# Designing a minibinder against translation initiation factor IF-3

Target, translation initiation factor IF-3: MRRPFKAAAPTKDGPRSNRDIRVPRVQLIDAEGQNRGDVSINDALLLAEEAGLDLVEISPNAVPPVVKILDLGKLKYANQKKAAEARKNQKVIEIKEIKMRPNIDSHDYETKMKAVRRFFEEGDKVKLTLRFRGREMAHMELGMQLLNKVREEVATIAKVEAEPKLEGRQMMMVLAPR

Starting binder: GEYGYFDEEDEKIIRIILKDALERAKEEGIDFDDIAYYYFSLYIFGMSEEVQKELLKEFRKALKEFKAQQ

A model of the two together, with the target as the first chain:
């Protein structure tokens, strides 16, 4: 009779924990992240119990498997968020571009500002680009005033990462969420 | 912080995680990055936000380097 060997799927069942870890020896990471080295499963379980926490398998195919002392209840909630956030952070320095004209009307301005605030809530940076067309180039002062207005309006939720700078027919500023 | 939280033990564990993730990805046909980040998220769980940020930065470097060697 053959017993199928199958590691638990990372998304649905979660990692093996506590007495479900059925190996004689493990590499133990304590609750503070310190590597305690190769220890018996019984010693690892005892240390977790003494801390009032759980023993959780984090790298099951290692020899010996790597386990960590942590709060499994908190892990189950945060793990879905942490895995997504870690992968998102690899992608996350996205800079969303918002284009405005120096003479933008109030309706269009408010629509764009709603988008700006949403991007900050999602963790994105915002690049504000003012485009000057023809005679509008003479209104660089107006463009600086508009960018300063935006900066002030979002000061509590964003910080300036790149100060306003004129390059060719564009003026740009980059804001990052706080 | 100012102490540099990344050390030789973190590097050792990250290497173990990446090797495990690669083997599992090949055996199960699952995306390597997904498994690698999942194992890493377990490793850093409960560490302070500052430590997690530093280790994540080093993990990304190690991940790129590991993939280049494969």
């Amino acid at each position: 009779m053959r017993r199928p060997f199958k590691a638990a799927a990372p998304t649905k069942d979660g990692p093996r924990s506590n007495r479900d870890i059925r190996v004689p020896r493990v590499q133990l990471i304590d609750a503070e992240g310190q590597n305690r080295g190769d220890v018996s499963i019984n010693d690892a379980l005892l240390l977790a119990e003494e801390a009032g926490l759980d023993l959780v398998e984090i790298s099951p195919n290692a020899v010996p498997p790597v386990v960590k002392i942590l709060d499994l209840g908190k892990l189950k909630y945060a793990n879905q968020k942490k895995a997504a956030e870690a992968r998102k952070n690899q992608k996350v320095i996205e800079i969303k571009e918002i284009k405005m004209r120096p003479n933008i009307d109030s309706h269009d301005y408010e629509t764009k500002m709603k988008a700006v605030r949403r991007f900050f809530e999602e963790g994105d940076k915002v690049k504000l680009t003012l485009r000057f067309r023809g005679r509008e180039m003479a209104h660089m002062e107006l463009g600086m005033q508009l960018l300063n207005k935006v900066r002030e309006e979002v000061a509590t939720i964003a910080k300036v990462e790149a100060e306003p700078k004129l390059e060719g027919r564009q003026m740009m500023m980059v804001l990052a969420p706080r | 912080g100012e102490y540099g939280y990344f050390d030789e033990e973190d590097e050792k564990i990250i290497r173990i995680i990446l090797k495990d993730a690669l083997e599992r990805a090949k055996e199960e046909g699952i995306d390597f990055d997904d498994i690698a980040y999942y194992y890493f998220s377990l490793y850093i769980f409960g560490m302070s936000e500052e430590v997690q940020k530093e280790l994540l930065k080093e993990f990304r470097k190690a991940l790129k380097e590991f993939k280049a060697q494969q």

All structures and binding outcomes here are computed predictions, not experimental measurements.

## Central contacts of helices 1 and 2

Trial 1 made two swaps in the binder's first helix, E9R/I16E. Glu9 had hydrogen-bonded to target Asn35, and Ile16 had rested against target Val66. Predicted affinity decreased sharply, and the variant could not be placed on the target with confidence. Reversing one charge and putting another at a hydrophobic contact could each have done harm.

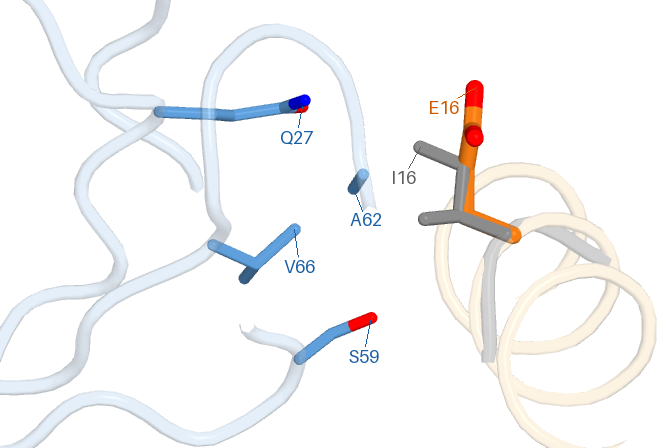
I16E near target Gln27, Ser59 and Val66, with the variant overlaid on the earlier pose (old side chain gray, new one orange, target residues blue). Only one of the repeated predictions is pictured each time, with dashes for its possible hydrogen bonds; the discussion ignores those that don't recur across predictions.

In helix 2, Leu42 lay against target Ile58 and Leu75, and trial 2 tested L42I. Predicted affinity was essentially unchanged, so the parent sequence stayed. Ile42 kept both contacts and added target Pro15, suggesting that this hydrophobic patch accepts either branching pattern.

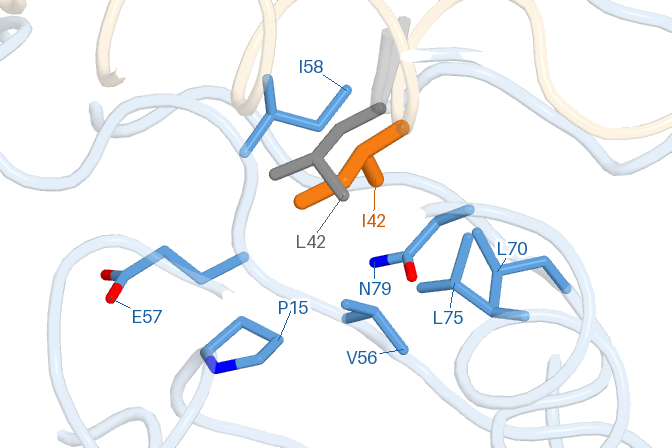
L42I among target Pro15, Ile58 and Leu75.

Trial 3, Y38I, replaced a tyrosine that leaned on target Asn79. The variant was a poorer predicted binder. Ile38 found no stable partner, the pose shifted, and the salt bridges from binder Asp31 and Asp34 to target Arg87 disappeared. Isoleucine probably lacked the ring's reach and broad surface.

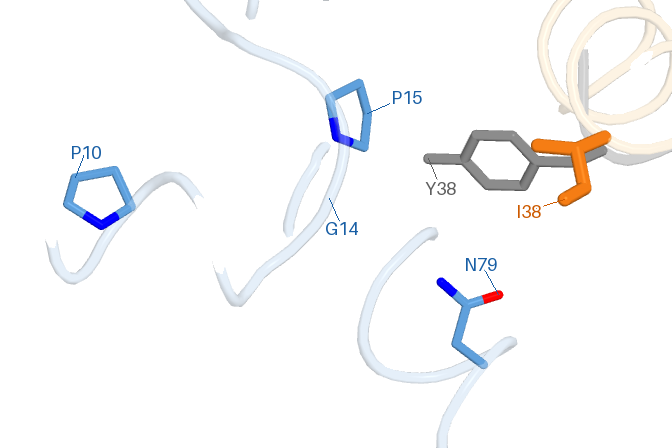
Y38I with target Pro10, Gly14, Pro15 and Asn79.

## The binder's loops and the target's Asn61 loop

Trial 4 changed two loop residues with I30R/M47L. Ile30 had no lasting target contact, while Met47 only grazed target Gly33 and Lys68. This design was predicted to bind more tightly and became the parent sequence. Leu47 settled against target Glu32, and Arg30 had no steady partner. The new packing may have helped, as may replacing a greasy loop residue with a polar one, but the two swaps were not separated.

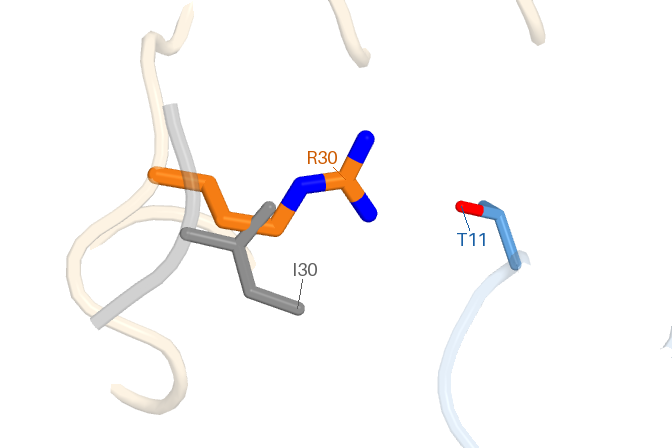
I30R near target Thr11.

Binder Glu23, in helix 1, was in marginal contact with target Asn61 when trial 5 introduced E23Q. Predicted affinity increased, and the swap was carried forward. Gln23 now lay against Asn61, whose amide may suit a neutral neighbor better than a second carboxylate beside binder Asp20.

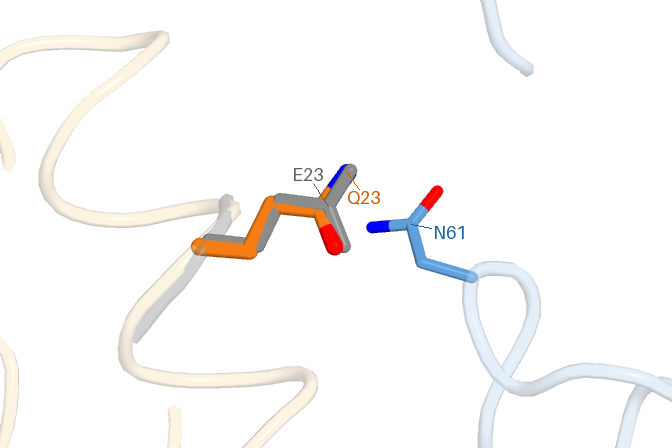
E23Q beside target Asn61.

Trial 6 combined Y3F/D20E. Tyr3 had no regular partner, whereas Asp20 hydrogen-bonded to target Ser59 and Asn61, including the Asn61 backbone. The pair was predicted to bind far more weakly. Phe3 also stayed off the target. Glu20 kept the hydrogen bonds and reached target Pro60, but the pose moved. The longer acid may have displaced the helix, although Y3F cannot be excluded as the cause.

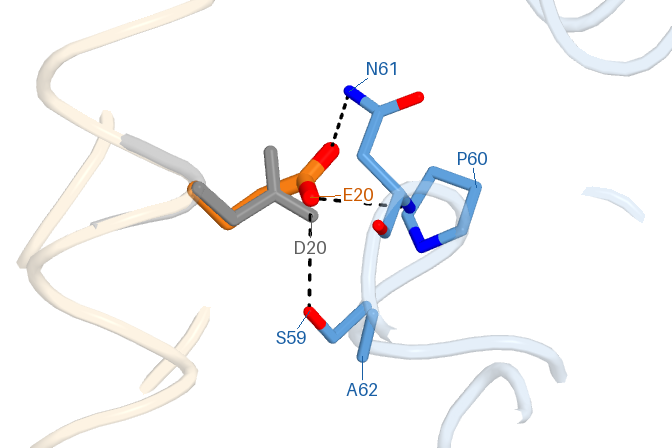
D20E with target Ser59, Pro60 and Asn61, the old binder overlaid on the new pose.

## The helix 2 tyrosines and the binder's N-terminus

Trial 7 altered adjacent tyrosines with Y38R/Y39F. In the parent sequence, Tyr38 brushed target Pro10, Gly14 and Pro15, and Tyr39 sat on target Pro60. The result was a much poorer predicted binder. In a shifted pose, Arg38 held no contact and Phe39 only skimmed target Ile58 and Pro60. Tyrosine rings often pack well on proline, and either swap could have disturbed that fit.

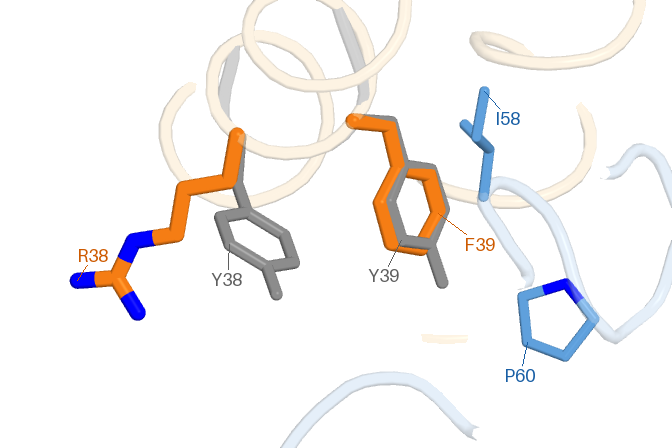
Y38R/Y39F with target Ile58 and Pro60, the old binder overlaid on the new pose.

In trial 8, E2D/E9R, the outgoing Glu2 lightly touched target Gln34 and Glu9 hydrogen-bonded to target Asn35. Predicted affinity decreased steeply. Asp2 had no stable contact, and Arg9 merely grazed Gln34 and Asn35. The missing hydrogen bond was a plausible cause, though two residues had changed.

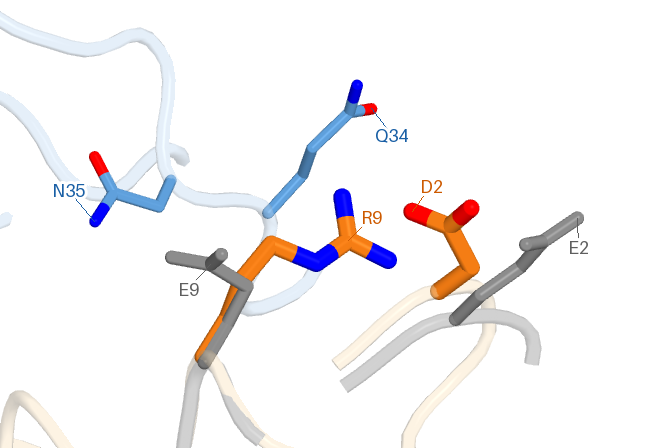
E2D/E9R with target Gln34 and Asn35, the old binder overlaid on the new pose.

Trial 9 paired E2S/S41E. Glu2 had its faint contact with target Gln34, and Ser41 had no steady partner in the parent sequence. The variant was a better predicted binder and took over as the parent sequence. Ser2 still grazed Gln34, while Glu41 formed a salt bridge with target Lys82. Binder Tyr37 also came to rest on target Arg3, and Gln23 loosened from target Asn61. The new charge pair seemed the likeliest source of the gain, though this trial alone could not establish that.

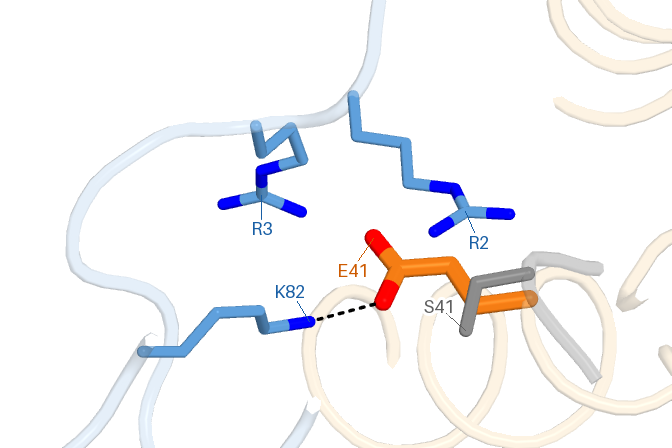
S41E with target Arg2, Arg3 and Lys82.

## Helix 1 against the target's strands and loops

Binder Lys12 sat at the fringe of target Gln27 and Asn35, and trial 10 made the conservative swap K12R. Predicted affinity decreased by a large margin. Arg12 still grazed Asn35, and binder Gln23 regained its packing on target Asn61. These small contact changes did not explain the loss.

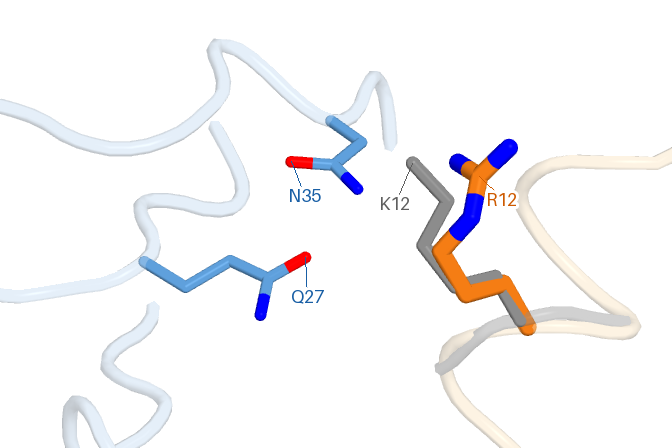
K12R near target Gln27 and Asn35.

Trial 11 tested E9R alone, replacing the glutamate that hydrogen-bonded to target Asn35. The design was predicted to bind much more weakly. Arg9 lay against Asn35 without the hydrogen bond, and binder Tyr37 lost target Arg3. A carboxylate can accept a hydrogen bond from the asparagine amide, whereas arginine's side chain only donates. This swap was therefore probably enough to account for the losses in trials 1 and 8.

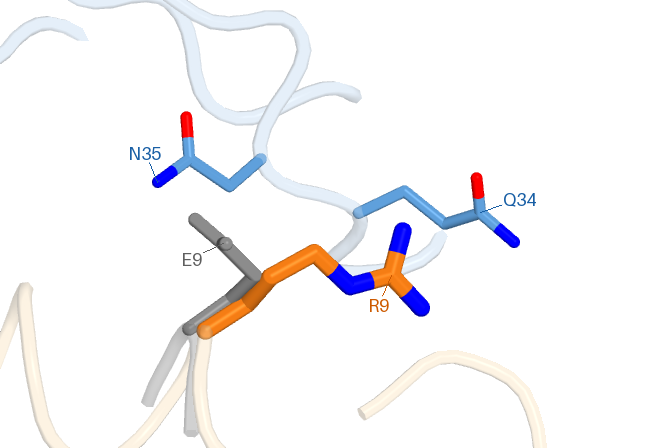
E9R with target Gln34 and Asn35.

Trial 12 made I17L/D20E, where Ile17 just reached target Ser59 and Asp20 hydrogen-bonded to target Ser59 and Asn61. It gave a far poorer predicted binder. Leu17 met target Ile58, and Glu20 kept the hydrogen bonds while adding one to the backbone of target Ala62. However, binder Tyr37 and Tyr39 lost their hold on target Arg3 and Pro60. Both designs containing D20E fared badly, hinting that the extra methylene fits poorly despite added contacts, but it was never tested alone.

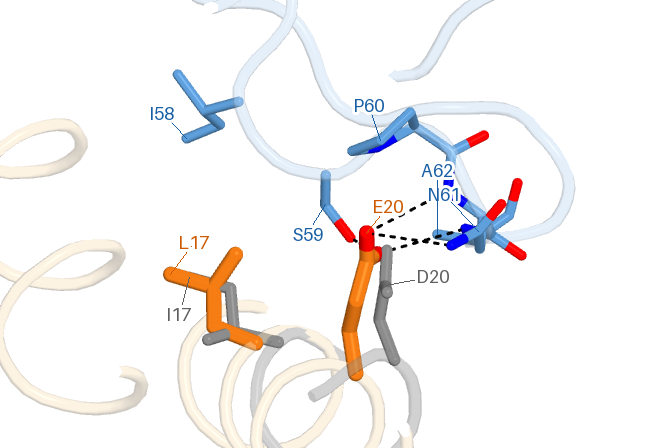
I17L/D20E with target Ile58, Ser59, Pro60, Asn61 and Ala62.

In trial 13, I16K/Y37F, the original Ile16 loosely contacted target Gln27, Ser59, Ala62 and Val66, and Tyr37 rested on target Arg3. Predicted affinity decreased greatly. Lys16 hydrogen-bonded to Gln27, while Phe37 had no lasting contact. As in trial 1, a charge beside Val66 may have been costly, but losing the Arg3 contact was another possible cause.

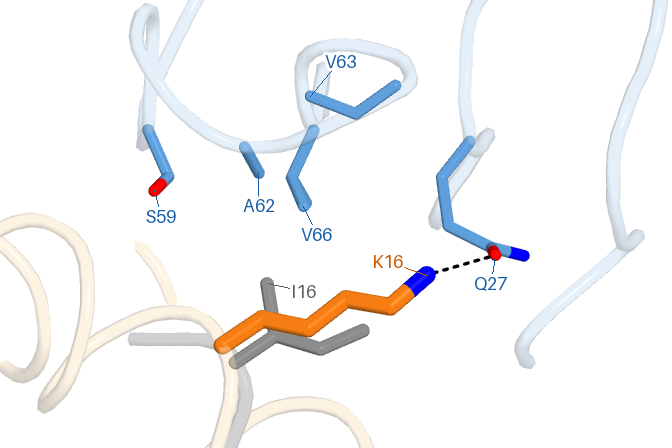
I16K with target Gln27, Ser59, Ala62 and Val66.

## The loop at position 30 and the helices beyond it

Trial 14 introduced R30L/Y39A. Arg30 skimmed target Ala9, and Tyr39 covered target Ile58 and Pro60. The variant was predicted to bind more weakly. Leu30 packed against target Pro10, but Ala39 hardly reached Ile58. The pose shifted, and binder Asp20 lost its hydrogen bond to target Ser59. Removing the ring probably left a gap, though R30L may also have contributed.

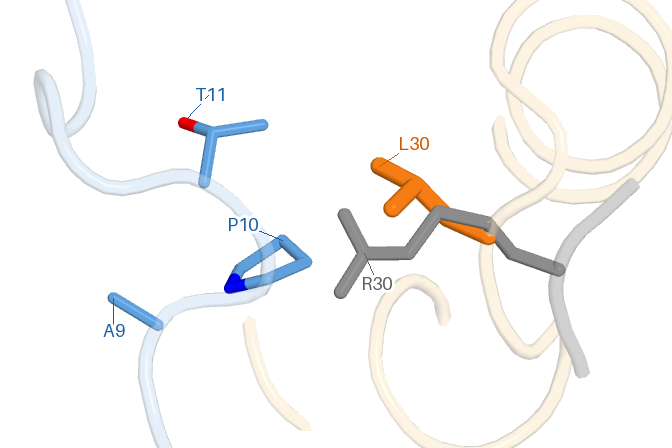
R30L with target Ala9, Pro10 and Thr11.

Trial 15 used R30L/Q52D, replacing the arginine near target Ala9 and a helix 3 glutamine with no stable target contact. Predicted affinity decreased substantially. Leu30 only grazed target Pro10, Asp52 had no partner, and binder Leu47 lost target Glu32. The contacts offered little explanation for so large a drop, although aspartate's low helix propensity could have mattered.

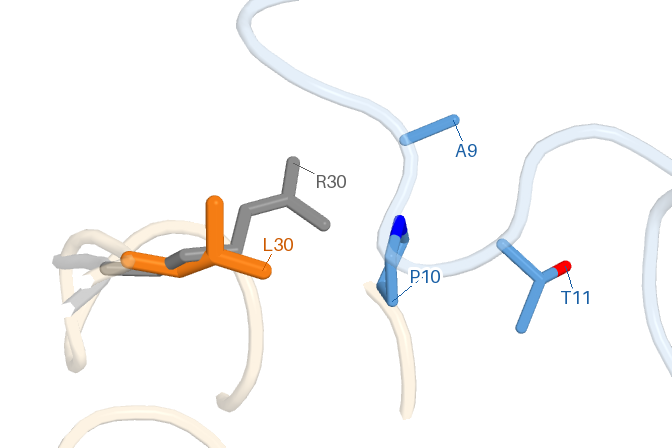
R30L near target Ala9, Pro10 and Thr11.

Trial 16, E41Q, neutralized the binder glutamate that formed a salt bridge with target Lys82. The design was predicted to bind far more weakly. Gln41 only brushed Lys82, and binder Ile13, Arg24 and Tyr37 lost their packing on target Gln27, Pro10 and Arg3, respectively. Because glutamine is nearly the same size as glutamate, this pointed to the charge itself, supporting the salt bridge as a source of the gain in trial 9.

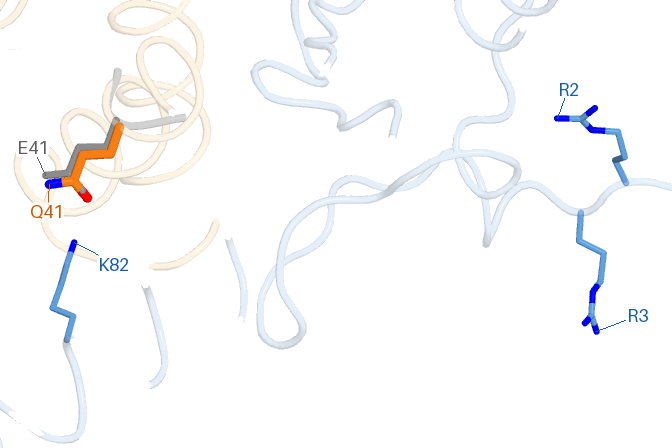
E41Q with target Arg2, Arg3 and Lys82.

## What the target wants from a binder

The best design came from trial 9 and carried E2S/E23Q/I30R/S41E/M47L. It was a far better predicted binder than the starting design, with a confidently modelled interface.

Its sequence: GSYGYFDEEDEKIIRIILKDALQRAKEEGRDFDDIAYYYFELYIFGLSEEVQKELLKEFRKALKEFKAQQ

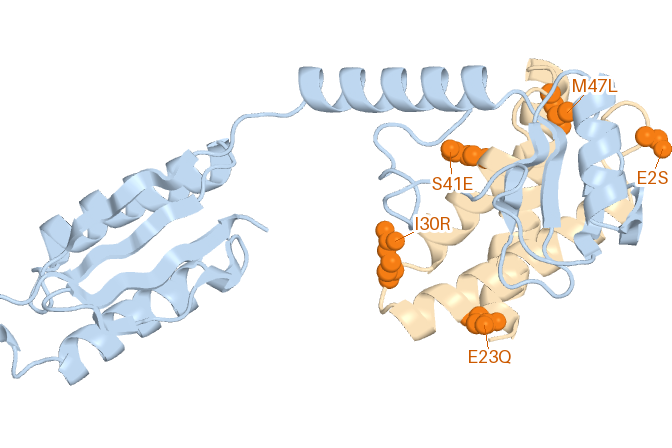
The final complex, with the target pale blue, the binder pale orange and side chains that differ from the start shown as orange spheres.

The predictions favor a hydrophobic center. Binder Ile13, Tyr39, Leu42, Tyr43 and Phe45 together covered target Ile29, Ile58, Pro60, Leu70 and Leu75, and Tyr43 made a backbone hydrogen bond to target Lys68. Position 42 accepted leucine or isoleucine. Tyrosine was favored at 38, which ended up against target Ala9 and Pro10, and less certainly at 37 and 39.

Around that center, the predictions favor well-placed acids: binder Glu9 for target Asn35, Glu41 for target Lys82, and probably the short Asp20 for target Ser59 and Asn61. Binder Asp34 also paired with target Arg3 and Lys6, though it was never varied. Glutamine was preferred to glutamate at binder position 23, and Arg30 and Leu47 were favored as a pair.

On the binder, the clearest things to avoid are arginine at 9 or 12, isoleucine at 38 and loss of the charge at 41. Charged residues at 16, glutamate at 20 and leucine at 30 appeared only in poorer predicted binders, but always alongside another swap, so those warnings are less firm.